A surface rich in carboxylates and exposed loop backbone is awkward to bind, because polar groups that give up water need new partners. Here an antibody Fv faces such a site on a bacterial protein containing a Phage-Barnase-EndoU-ColicinE5/D-RelE like nuclease 3 domain.

Target sequence: MAKVSDRYGNQIEITDERWNHIITGHPELKDFHEEVLETIKKGRRRQDTIDDKKYKYIKDFANLPLGYTHLVVVVKLIKNKFVLTAYGIER

Starting design: VH: QVQLVQSGAEVKKPGSSVKVSCKASGGTFSNYEIIWVRQAPGQGLEWMGRILPKIGNTNYAQKFQGRVTITADKSTTTAYMELSSLRSEDTAVYYCARLVRTKTSLRAADWGQGTLVTVSS VL: DIQMTQSPSTLSASVGDRVTITCRASQSIRKYVAWYQQKPGKAPKLLIYKASTLQSGVPSRFSGSGSGTEFTLTISSLQPDDFATYYCQQVYSRPLTFGQGTKLEIK

Nothing here is measured in a lab: every structure and outcome is a computed prediction. Residues are numbered sequentially along each chain, not by an antibody scheme. Each design is made from the best design so far and compared with it.

## Design 1: VH 57

Does binding get worse or better with arginine in place of VH Asn57?

Far worse, by prediction. The asparagine rests against target Glu90, while the arginine variant cannot be placed reliably. The longer side chain may not fit, despite the opposite charge nearby. The starting design stays.

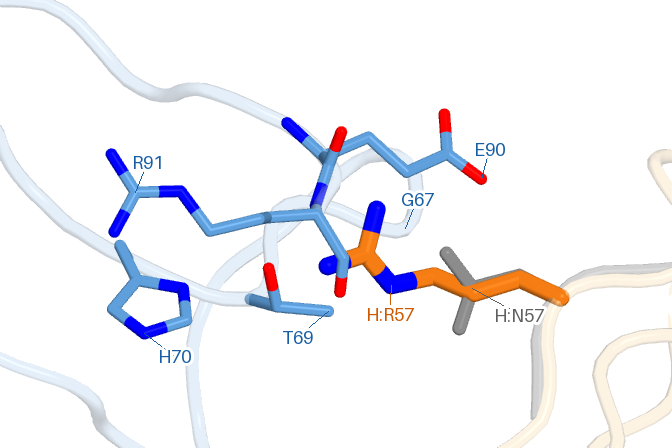
Arginine (orange) in place of VH Asn57 (gray), overlaid on the earlier pose near target Glu90 and Arg91 (blue). In every panel, a dashed line is a polar contact in that particular model; a bond that most other predictions lack is treated as absent in the text.

## Design 2: VL 93 and 94

Are glutamate in place of VL Ser93 and asparagine in place of VL Arg94 harmful or helpful to the complex?

Helpful, the model predicts, and both carry forward. Where serine only grazed the target, VL Glu93 forms a salt bridge with target Lys59. VL 94 gives up hydrogen bonds to the backbone of target Phe61 and Thr69, while VL Tyr92 gains one to target Glu35 and meets target Asn63. This comparison cannot divide the credit.

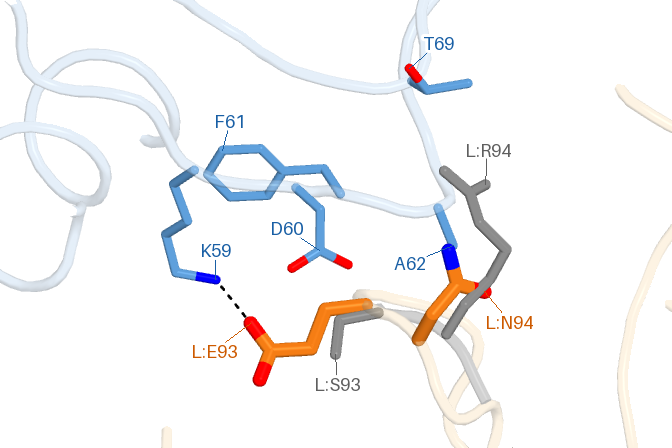
Glutamate and asparagine in place of VL Ser93 and Arg94, with target Lys59 to Ala62 and Thr69.

## Design 3: VH 106

Would dropping isoleucine in place of VH Leu106 from the panel mean missing a better binder?

No, predicted binding declines, so leucine stays. The side chain's contact shifts from target Ala62 to Asn63. Although VH Asn57 gains contact with target Arg91, VH Arg101 loses its hydrogen bond to the backbone of target Leu64. Isoleucine's earlier branching may nudge CDR-H3 aside.

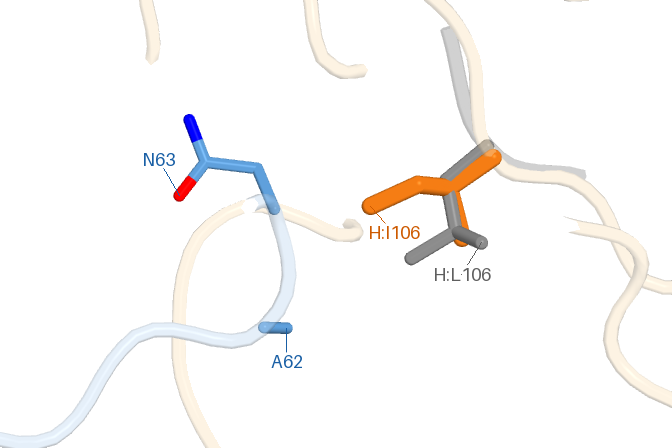
Isoleucine in place of VH Leu106, with target Ala62 and Asn63.

## Design 4: VL 92 and 94

Is binding weaker or stronger with glycine in place of VL Tyr92 and threonine in place of VL Asn94?

It is expected to be much weaker, and neither is kept. The tyrosine touches target Glu35, Phe61 and Asn63 and pairs backbones with target Ala62; the asparagine makes only glancing contact. No convincing complex emerges after the swaps. Losing the ring is a plausible cause, but is not tested alone.

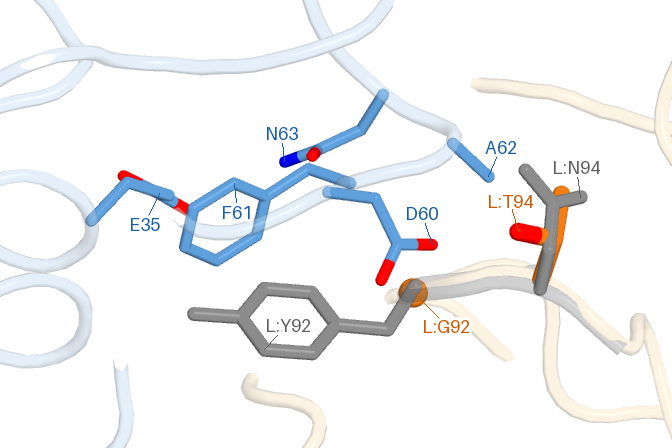
Glycine and threonine in place of VL Tyr92 and Asn94, overlaid on the earlier pose near target Glu35 and Asp60 to Asn63.

## Design 5: VH 99

Does asparagine in place of VH Leu99 harm or help the complex?

It helps in the model and is kept. Neither residue touches the target steadily, yet VH Lys54 gains a salt bridge to target Glu90, and VH Ile55 and Asn57 settle against target Arg91. The effect seems indirect, perhaps through loop positioning.

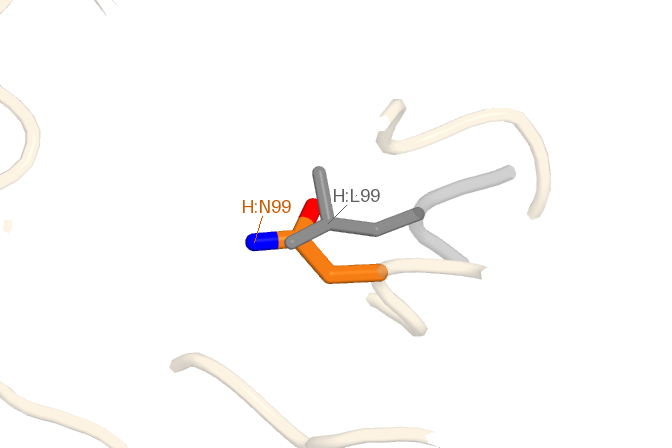
Asparagine in place of VH Leu99, with no target residue close enough to draw.

## Design 6: VH 103

If we pass over isoleucine in place of VH Lys103, do we miss a better binder?

No, computed binding falls, and the swap is dropped. Neither side chain holds a steady target contact, but VL Tyr92 loses touch with target Asn63. The contacts do not explain how the effect travels.

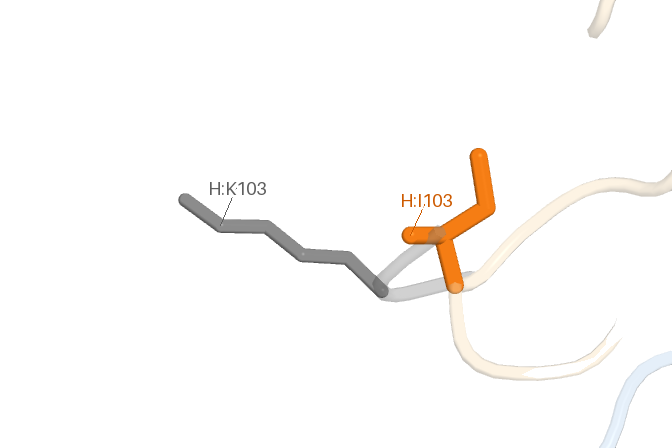
Isoleucine in place of VH Lys103, with no target residue in range.

## Design 7: VL 91

Does binding worsen or improve with threonine in place of VL Val91?

It is predicted to improve, and threonine carries forward. A hydroxyl replaces a methyl with little change of shape. Both residues merely brush target Ala62 and Asn63, so the contacts leave the gain unexplained.

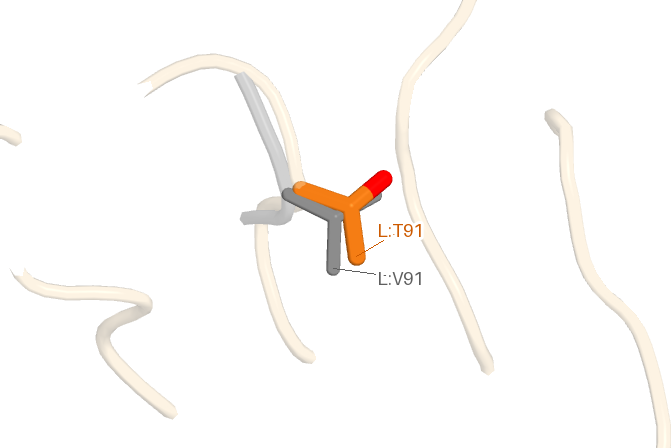
Threonine in place of VL Val91, with no target residue near enough to show.

## Design 8: VL 30

Is tyrosine in place of VL Arg30 harmful or helpful?

Very harmful, by prediction, so arginine stays. It forms salt bridges with target Glu34 and Glu35 and a hydrogen bond to the backbone of target Asp31. With tyrosine, the model finds no dependable arrangement, probably because a neutral ring cannot balance this acidic patch.

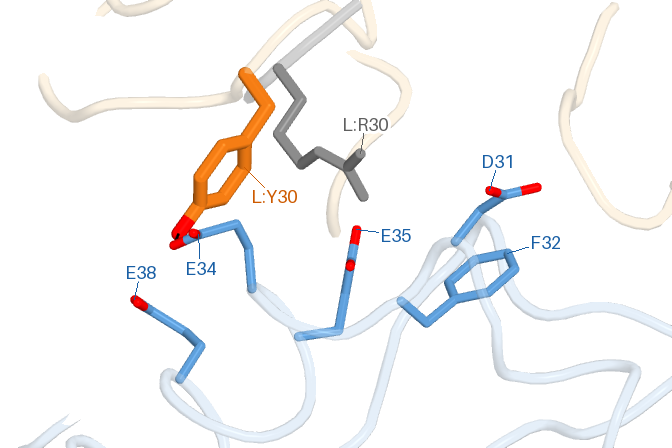
Tyrosine in place of VL Arg30, with target Asp31, Glu34 and Glu35.

## Design 9: VH 55 and 103

Would skipping lysine in place of VH Ile55 together with glycine in place of VH Lys103 cost us a better binder?

Yes, the pair is expected to bind better and is kept. Isoleucine lay against target Glu90 and Arg91, whereas lysine only skims target Glu90, without a salt bridge. Meanwhile VH Arg101 gains a hydrogen bond to the backbone of target Ala62, and VH Thr104 reaches target Phe32. Glycine may let CDR-H3 settle closer, but neither swap is isolated.

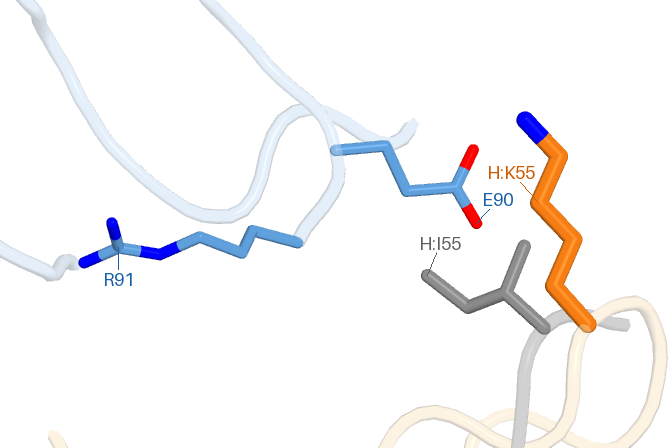
Lysine in place of VH Ile55, with target Glu90 and Arg91.

## Design 10: VL 93

Does binding get worse or better with serine in place of VL Glu93?

Worse, in the model, so glutamate remains. The salt bridge to target Lys59 disappears, and a new contact between VH Thr104 and target Asn63 does not compensate. This single reversal suggests that the charge pair contributes to the gain in design 2.

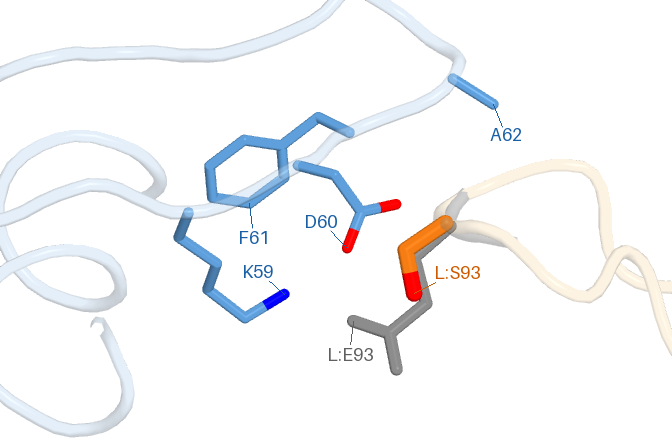
Serine in place of VL Glu93, with target Lys59 to Ala62.

## Design 11: VL 30 and 32

Do threonine in place of VL Arg30 and phenylalanine in place of VL Tyr32 harm or help?

The predicted harm is large, and both are discarded. The arginine pairs with target Glu34 and Glu35, and the tyrosine leans on target Asn63; the variant has no trustworthy placement. Given design 8, the lost charge could suffice, leaving phenylalanine's effect unknown.

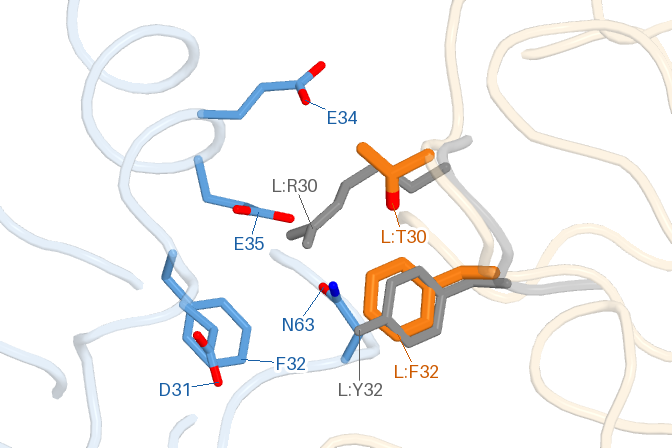
Threonine and phenylalanine in place of VL Arg30 and Tyr32, with target Glu34, Glu35 and Asn63.

## Design 12: VH 104 and VL 32

Would leaving out arginine in place of VH Thr104 plus valine in place of VL Tyr32 mean missing a better binder?

No, modelled binding drops sharply, and neither carries forward. The threonine nestles against target Phe32, Leu64 and Pro65, and the tyrosine against target Asn63. The variant's position is uncertain. A bulky charge on a nonpolar patch, the missing ring, or both could be responsible.

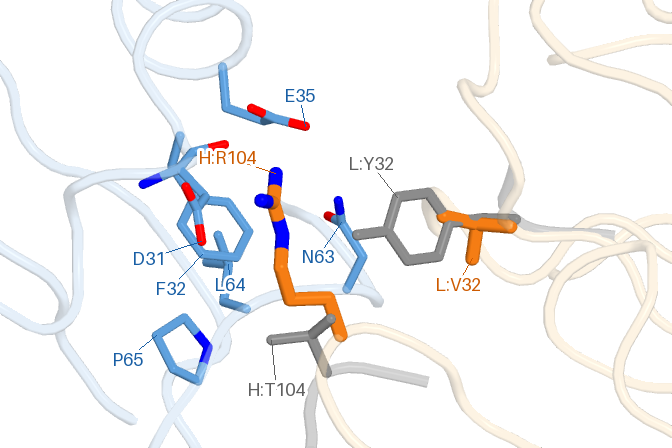
Arginine and valine in place of VH Thr104 and VL Tyr32, overlaid on the earlier pose near target Phe32 and Asn63 to Pro65.

## Design 13: VH 55 and VL 91

Is binding weaker or stronger with serine in place of VH Lys55 and valine in place of VL Thr91?

Weaker, by prediction, so both are dropped. Before and after, VH 55 hardly reaches target Glu90, and VL 91 just grazes target Ala62 and Asn63. The contacts offer no explanation, though the decline agrees with design 7, where threonine beats valine.

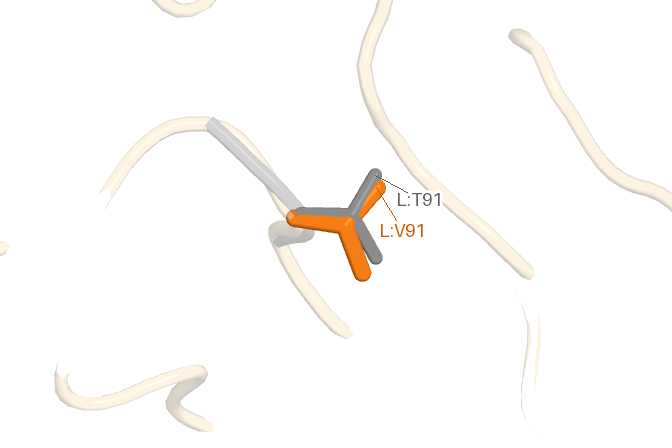
Valine in place of VL Thr91, with no target residue close enough to draw.

## Design 14: VL 96

Is proline in place of VL Leu96 harmful or helpful to the complex?

Harmful, as computed, and leucine stays. A faint contact with target Ala62 goes, as do backbone hydrogen bonds linking VH Arg101 to target Ala62 and VL Asn94 to target Asp60. Proline's constrained ring may distort CDR-L3 and disturb neighbouring CDR-H3.

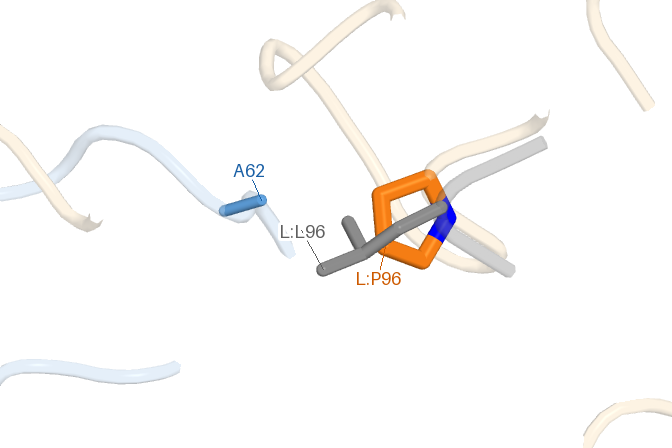
Proline in place of VL Leu96, with target Ala62.

## Design 15: VL 32 and 91

If we drop isoleucine in place of VL Tyr32 with lysine in place of VL Thr91, do we miss a better binder?

No, predicted binding is far worse, and neither is kept. VL 32 still lies against target Asn63, and VL 91 still brushes target Ala62 and Asn63, so the contacts do not account for the fall. Poorer fit without the ring, or a crowded lysine, might.

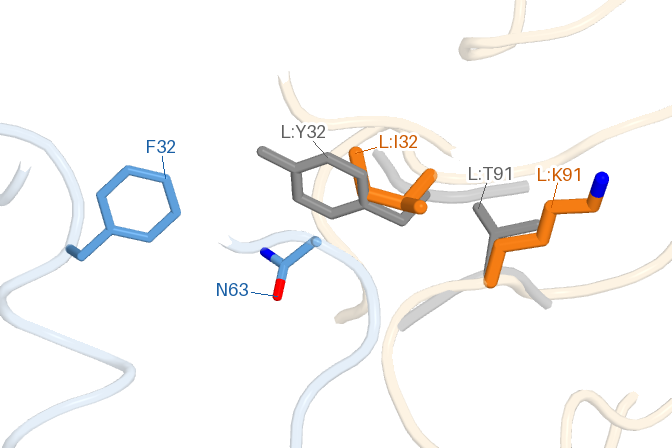
Isoleucine and lysine in place of VL Tyr32 and Thr91, with target Phe32 and Asn63.

## What the target wants

The best overall is design 9, predicted to bind far better than the start, with a confidently modelled interface. It carries VH Lys55, Asn99 and Gly103, and VL Thr91, Glu93 and Asn94.

Final design: VH: QVQLVQSGAEVKKPGSSVKVSCKASGGTFSNYEIIWVRQAPGQGLEWMGRILPKKGNTNYAQKFQGRVTITADKSTTTAYMELSSLRSEDTAVYYCARNVRTGTSLRAADWGQGTLVTVSS VL: DIQMTQSPSTLSASVGDRVTITCRASQSIRKYVAWYQQKPGKAPKLLIYKASTLQSGVPSRFSGSGSGTEFTLTISSLQPDDFATYYCQQTYENPLTFGQGTKLEIK

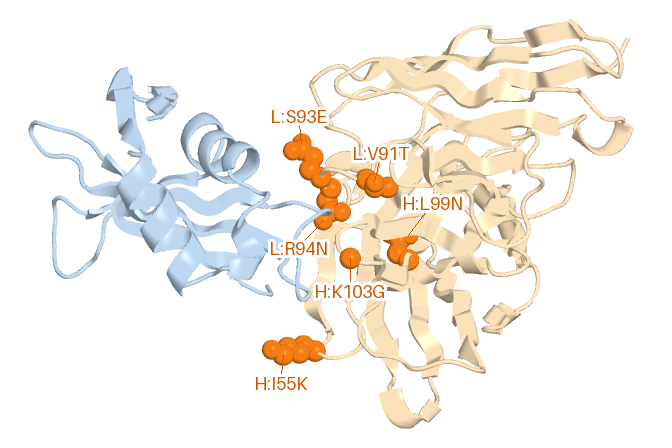
The final complex, with the target pale blue, the binder pale orange and side chains that differ from the start as orange spheres.

The predictions favor matched charges at two places: arginine at VL 30 for target Glu34 and Glu35, and glutamate at VL 93 for target Lys59. Along the target loop from Phe61 to Pro65, they favor VH Leu106 and, on evidence from paired swaps only, tyrosines at VL 32 and 92 and a compact threonine at VH 104. VH Arg101 supplies hydrogen bonds to that loop's backbone. Small polar residues at VH 99 and VL 91 are also favored despite little direct contact.

The predictions argue against removing either matched charge, arginine at VH 57, isoleucine at VH 103 or 106, and proline at VL 96. Every design lacking either tyrosine also fares far worse in the model, so both are safest retained.